The binder covers a largely helical surface of a BED-type domain-containing protein from Pancrustacea, where a long strip of nonpolar side chains runs between charged and polar residues.

Target sequence: MTSTRKRIYQEEFLNYGFTQIEDKGIMKPQCVVCLKVLTAESFKKSQLKKHLNNLHPHLSSKPREYFVNLEMSVKKQRLNSNLRSTFNQCSASKASFEVAWLIARNKKPHTIGEQLVKPAALKMAEIMCGQKEAAKLNSVPLSAKAVKERISILAENVREQVISSIKEINALLFSLMKLQMSVVIRS

Starting minibinder, 68 residues: SESARRLMRRIRQMFSSLEKRIDEADRFDFDGDDDDDDDYYRGERRDELRKALRRLRRAVRKFERLLQ

Predicted complex (target, then binder):
Amino acid sequence: MTSTRKRIYQEEFLNYGFTQIEDKGIMKPQCVVCLKVLTAESFKKSQLKKHLNNLHPHLSSKPREYFVNLEMSVKKQRLNSNLRSTFNQCSASKASFEVAWLIARNKKPHTIGEQLVKPAALKMAEIMCGQKEAAKLNSVPLSAKAVKERISILAENVREQVISSIKEINALLFSLMKLQMSVVIRS
Amino acid sequence: SESARRLMRRIRQMFSSLEKRIDEADRFDFDGDDDDDDDYYRGERRDELRKALRRLRRAVRKFERLLQ
């Protein structure tokens, strides 16, 4: 009976040019030279060595340190890709706050975001930019609840900054009073 | 004195910036027209903030006169 035991990454696999990557919850080997991702069943020395020898024969004699440097570059590329995904989520959140601010500034009901603003923006994006770009706007939260929450956050944040500034100015006024009294005493 | 005048100029600059921020905050304020939630308590916070601003403005003007 062939083994069905789950195979895992071993540190020696980098000697053959392989790191590990998570794909949909499953750890898989990734070649650091060509970036090809193999199945989880390929966590086996013979298969990884075969890939290196067949596809990258000029690198089969390279020391582990050569592949360590390539692994660092691959992991850096993964980090940059994750940062782009996080940036898109930040853009959707920023857009939601900006629209909520406009709704509040214009004293419109919180429901106008889902009833008019978002459908209108989606329609315009579909016509002018295409379905792919319009789909990005669908992630912008503009429900009545989302708009109400964001207006409340914006208002409270500004009020906190104002209170902090008032306290700071009062402290500076006390310093000024002390300075003025110090001048009088010396003269 | 020059030290007192420098500090007073800094205070005026910070106060002007603060007034601008308060104007921005008032744009989120419904002037008591959003009546379907706990706007009564938001109205109280607005009034307390405006009272604090008036007291601060009065204090700033008082020190301005002392430095003339």

The binder's two helices lie along this strip, which stretches from target W101 and L154 through V162, I166 and I169 to L172, L173 and L176. Each variant is compared with the parent sequence, meaning the best design so far. All structures and binding effects are computed estimates that await experimental testing.

## Variant 1: L18→F/A25→G/L67→Y

Within the binding region, L18→F/A25→G/L67→Y is predicted to disfavor binding. In the parent sequence, L18 rests against target V162, I166 and I169, A25 grazes V158, and L67 meets L176. The variant cannot be placed reliably on the target. Aromatic rings may crowd the interface, or glycine may destabilize the helix.

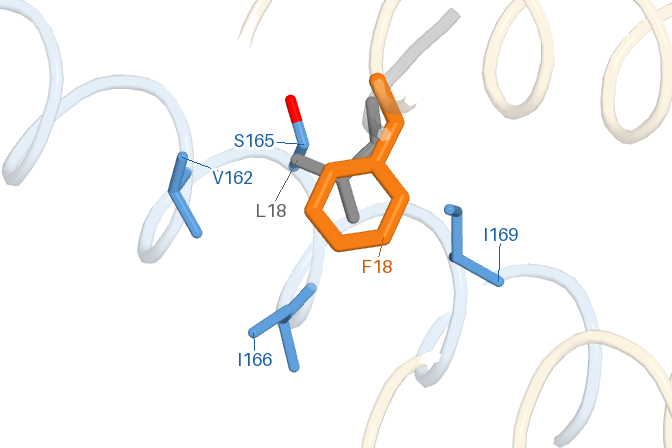
L18→F, with the old side chain gray, the new one orange, and target V162, S165, I166 and I169 blue. Only one of the repeated predictions is pictured each time, with dashes for its possible hydrogen bonds; a bond that most other predictions lack is treated as absent in the text.

## Variant 2: R45→E

Engineered into the parent sequence, R45→E loosens predicted binding. Binder R45, on helix 2, lies near the similarly charged target R159, so reversing its charge looks attractive. Yet no dependable complex emerges, and the contacts do not explain why.

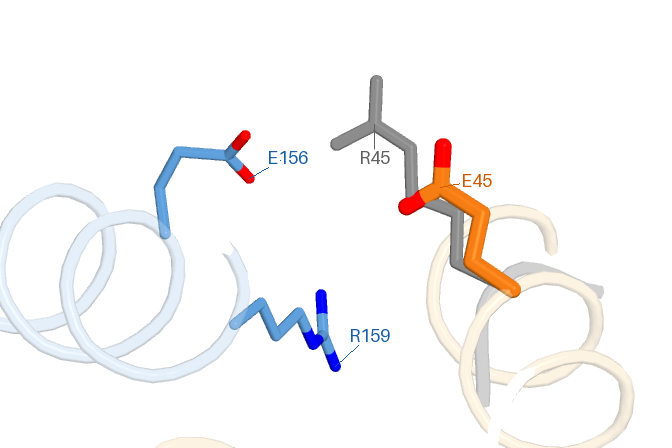
R45→E overlaid on the earlier pose, beside target E156 and R159.

## Variant 3: L18→R/F30→L

Carrying L18→R/F30→L, the binder is impaired in modelled binding. Its placement becomes uncertain. Binder F30 has no stable contact to lose, so the likelier cause is a charge at position 18 amid nonpolar target V162, I166 and I169.

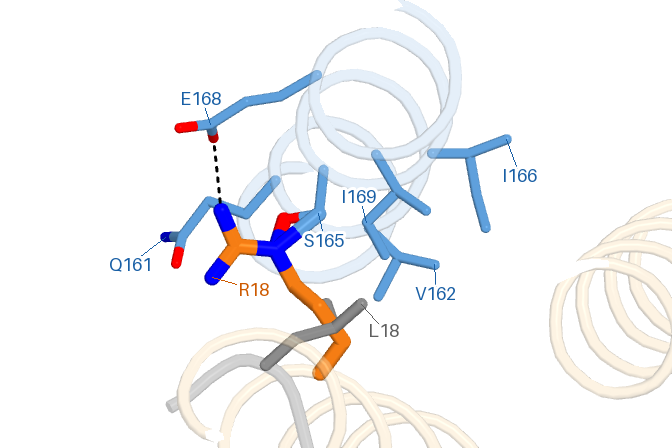
L18→R among target residues including V162, I166 and I169.

## Variant 4: R27→I

R27→I in helix 1 is predicted to favor binding. The arginine sits close to target R105, whereas isoleucine nestles against that residue, probably replacing repulsion with nonpolar contact. The mutation is carried forward.

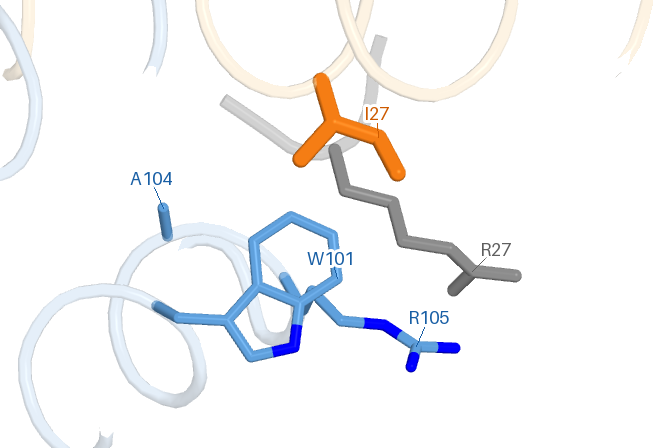
R27→I near target W101, A104 and R105, with the old binder overlaid on the new pose.

## Variant 5: D38→Q

Introduced into the parent sequence, D38→Q roughly preserves computed binding. Neither side chain at this helix 2 position engages the target consistently, and D38 stays.

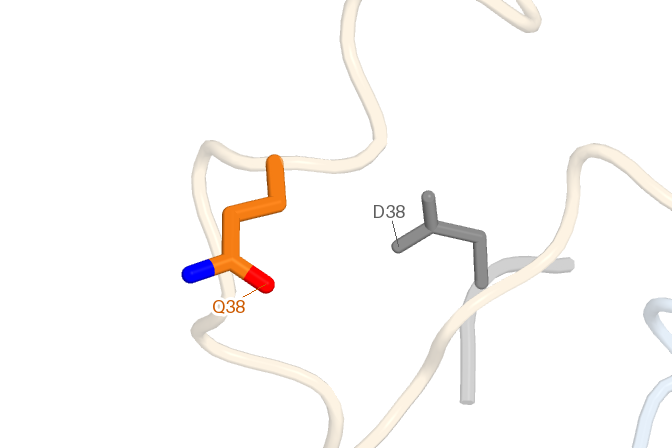
D38→Q, with the old binder overlaid on the new pose and no target residue nearby.

## Variant 6: D47→N/L56→Q

With D47→N/L56→Q, the binder is severely impaired in predicted binding. In the parent sequence, D47 has no lasting partner, but L56 lies against target I166 and I169. The variant finds no reliable placement, plausibly because a polar amide is costly to bury against those isoleucines.

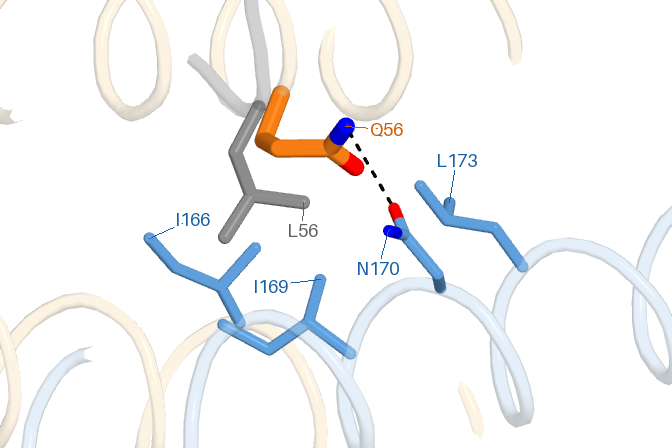
L56→Q beside target I166, I169, N170 and L173.

## Variant 7: R21→Q/A25→L/F28→L

R21→Q/A25→L/F28→L in helix 1 favors modelled binding. Where A25 only brushes target V158, leucine reaches A155, V158 and R159. Binder L28 keeps the phenylalanine's contacts with target W101, L154, A155 and V158 but gives up A104 and I151. Position 21 trades a hydrogen bond to target Q161 for glancing contacts, and binder D29 gains a salt bridge to R159. Better filling at position 25 is a plausible cause, though not isolated. All three mutations are kept.

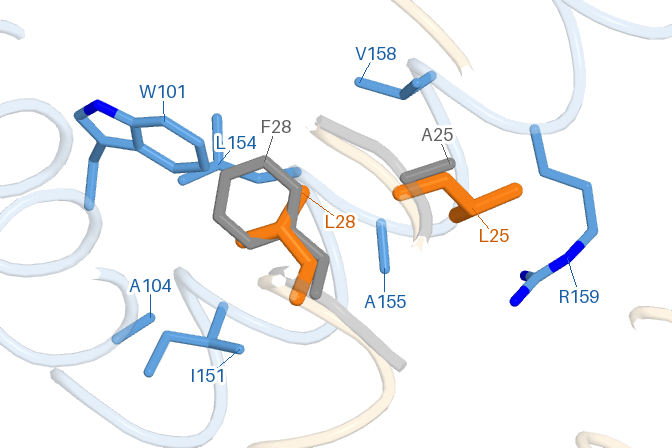
F28→L and A25→L among target residues including W101, A155, V158 and R159.

## Variant 8: S3→A/A4→M/Q21→F

Built into the parent sequence, S3→A/A4→M/Q21→F is expected to loosen binding. Position 3 loses a faint contact with target L179, while M4 settles against L176, L179 and Q180, and F21 against V158, Q161 and V162. However, binder L7 and M14 lose target L172, and L18 loses I169. The added bulk may displace helix 1.

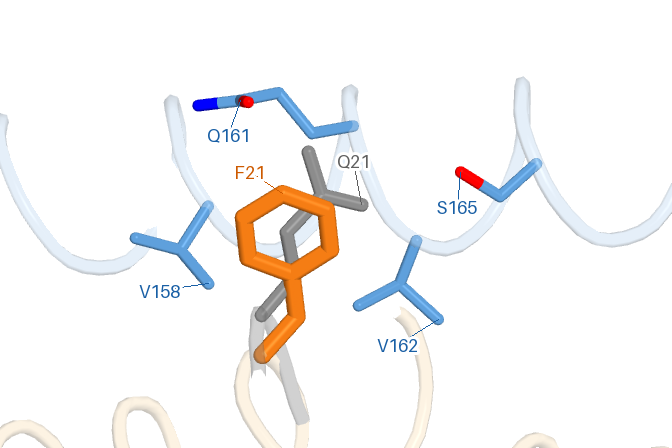
Q21→F beside target V158, Q161, V162 and S165.

## Variant 9: L7→F

Carrying L7→F, the binder has weaker predicted binding. Leucine touches target L172, S175 and L176, but phenylalanine retains only L176. Although helix 2 gains contacts with target I163 and N170, binder L18 loses I169 and F63 loses L173, suggesting that the ring shifts the overall fit.

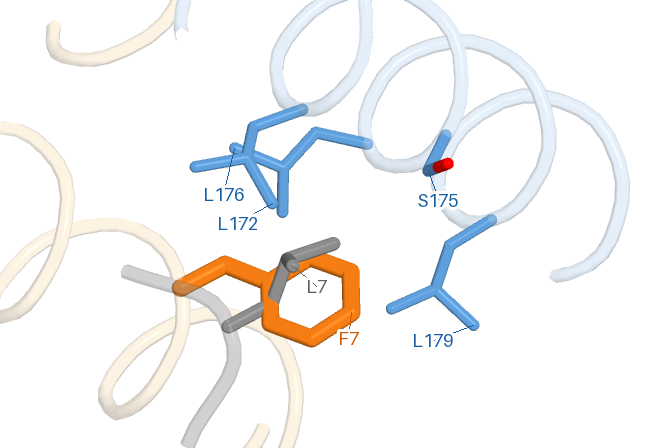
L7→F beside target L172, S175, L176 and L179.

## Variant 10: E24→D/R46→E

E24→D/R46→E is computed to favor binding. Binder E24 only skims target W101 and V158, while the shorter aspartate rests on W101. Position 46, previously without a regular partner, forms a salt bridge with target R159. Either change may contribute, and both enter the parent sequence.

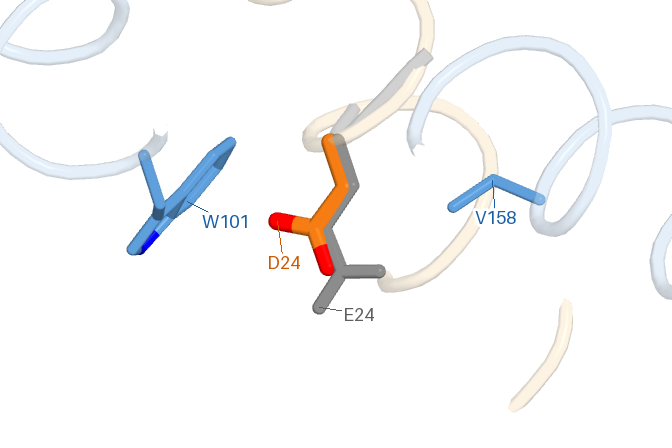
E24→D beside target W101 and V158.

## Variant 11: F63→M

Engineered into helix 2, F63→M leaves predicted binding about the same. Both side chains cover target L173, L176 and M177, so nonpolar bulk seems to matter more here than aromaticity. The parent sequence keeps F63.

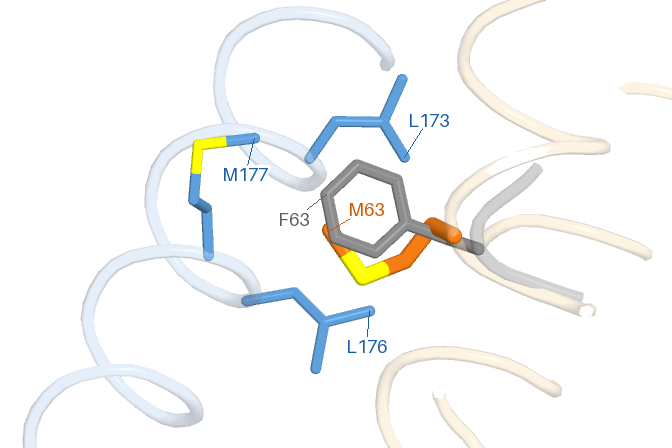
F63→M near target L173, L176 and M177, with the old binder overlaid on the new pose.

## Variant 12: L56→M/L66→A

Bearing L56→M/L66→A, the binder is greatly impaired in modelled binding. L56 by now spans target I166, I169 and N170, whereas methionine holds only I169. Position 66, formerly unengaged, grazes target Q180. Binder Q21 gains packing against Q161, but L7 and M14 lose target L172, and R45 loses a salt bridge it has acquired with E156. Reshaping position 56 may unsettle both helices, although L66→A could share the responsibility.

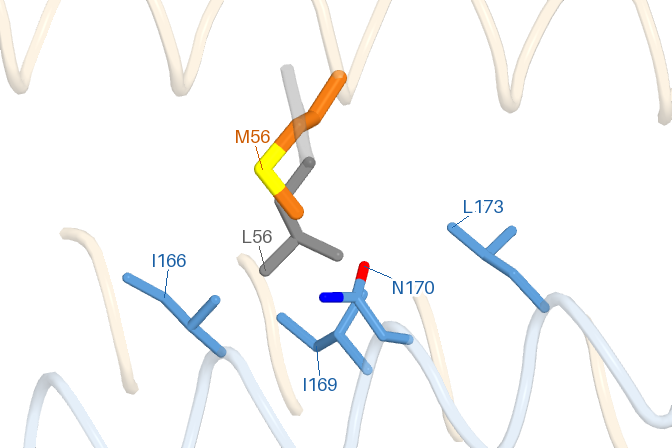
L56→M beside target I166, I169, N170 and L173.

## Variant 13: S17→R/R45→E/V60→A

S17→R/R45→E/V60→A is predicted to disfavor binding. Position 17 remains unengaged, and position 45 switches its salt bridge from target E156 to R159. Alanine scarcely reaches target L173, which V60 covers. Binder F63 also loses L173, and L7 and M14 lose L172. These losses appear to outweigh new packing against target Q161 and S165.

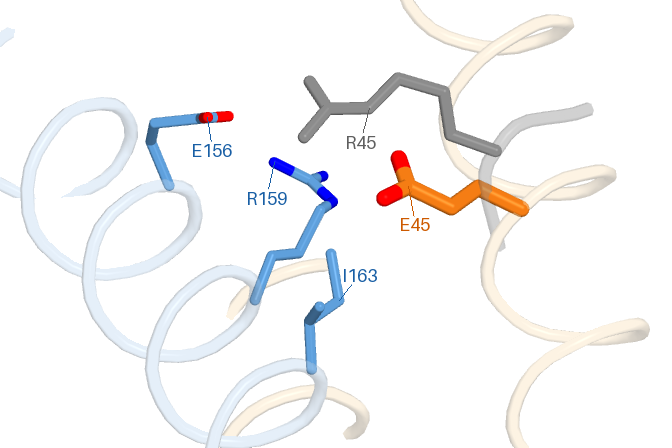
R45→E beside target E156, R159 and I163.

## Variant 14: D31→Y/L56→M

Added to the parent sequence, D31→Y/L56→M loosens computed binding. Binder D31 hydrogen-bonds to target H110; tyrosine spreads across A104, K108, P109, H110 and I151 and bonds to the backbone of K108 and H110. Meanwhile, binder position 56 loses target N170, M14 loses L172, and I27 loses R105. A richer local contact evidently need not improve the whole interface.

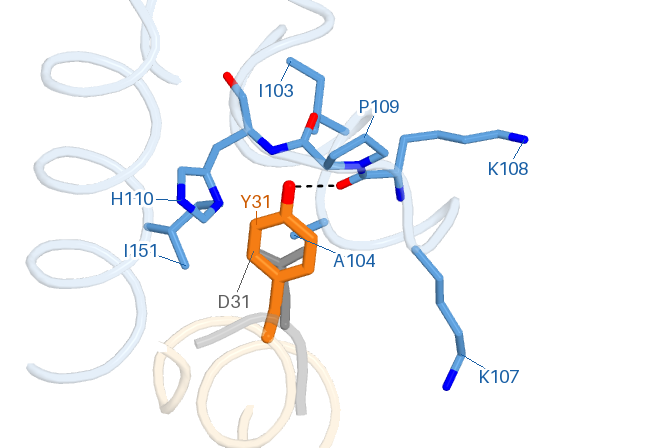
D31→Y among target residues including A104, K108, P109, H110 and I151.

## Variant 15: I22→L/L56→M/A59→E

With I22→L/L56→M/A59→E, the binder is expected to bind less well. Position 22 still meets target V162, and position 59 still skims L173, now placing a charge beside it. Methionine again lacks the contact with target N170. Binder F63 gains Q180, but V60 loses L173, and L7 and M14 lose L172. No single mutation can be blamed.

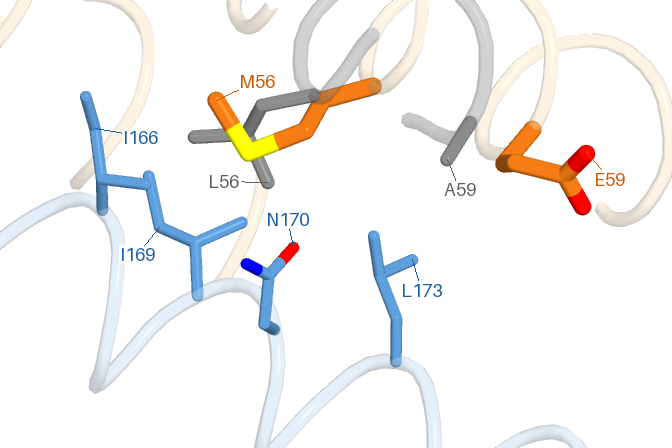
L56→M and A59→E beside target I166, I169, N170 and L173.

## Variant 16: I22→L/V60→A

I22→L/V60→A within the binding region disfavors predicted binding. Leucine maintains contact with target V162, but alanine again largely uncovers L173. Binder L7 and M14 lose L172, L18 loses I166, and R42 approaches the positive target R159. A gap at position 60 would fit both variants containing V60→A.

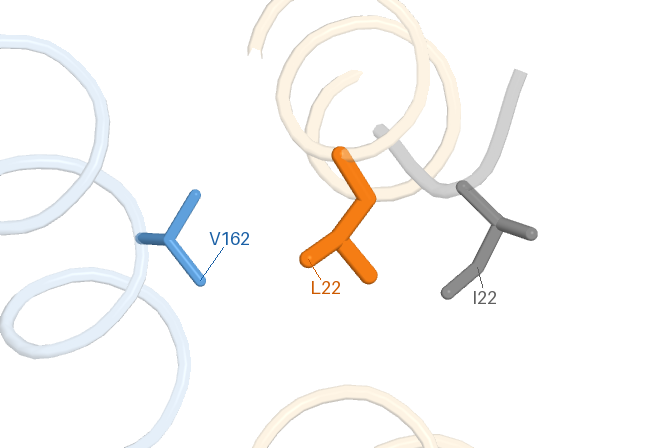
I22→L beside target V162.

## Variant 17: I27→Q/A59→V

Engineered into the parent sequence, I27→Q/A59→V weakens modelled binding. Glutamine keeps target W101 and R105 but drops A104, while valine engages L173 more fully than alanine does. Binder L7 and M14 lose L172, and Q21 loses its hydrogen bond to Q161. Polarity at position 27 or bulk at 59 could be responsible.

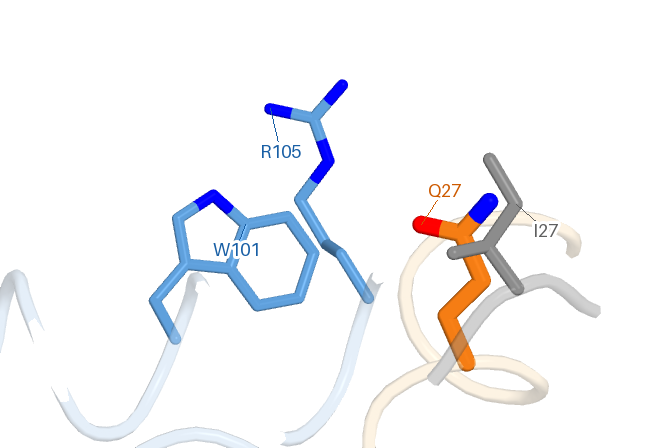
I27→Q near target W101 and R105, with the old binder overlaid on the new pose.

## What the target wants

The best design is variant 10, which carries R21→Q/E24→D/A25→L/R27→I/F28→L/R46→E. Its interface is modelled with confidence, and its predicted binding is far better than that of the starting design.

Final sequence: SESARRLMRRIRQMFSSLEKQIDDLDILDFDGDDDDDDDYYRGEREDELRKALRRLRRAVRKFERLLQ

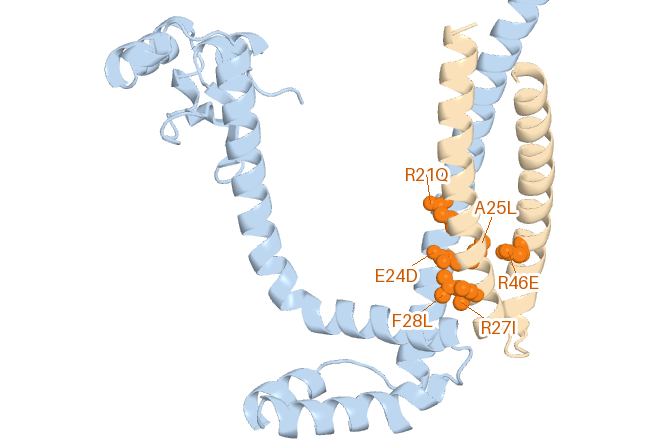
The final complex, with the target pale blue, the binder pale orange, and side chains that differ from the start as orange spheres.

The predictions favor a closely fitted nonpolar face. Binder L7, I11 and M14 cover target L172; F15, L18, I22, L49 and L56 line the stretch from V162 to I169; and V60, F63 and L67 cover L173 to M177, with methionine tolerated at 63. At the other end, aliphatic residues at binder positions 25, 27 and 28 suit the patch around target W101 and V158.

Around this face, the predictions favor complementary polar groups: binder D29 and E46 pair with target R159, D34 with K148, R10 with E168, and R45 with E156, while binder Q21 hydrogen-bonds to Q161 and S165. They argue against arginine at binder position 27, phenylalanine at 7 and glutamate at 45. Replacing L18 or L56 and shrinking V60 also look unfavorable, though only combined mutations test them. New contacts repeatedly fail to improve predicted binding when coverage of target L172 is lost.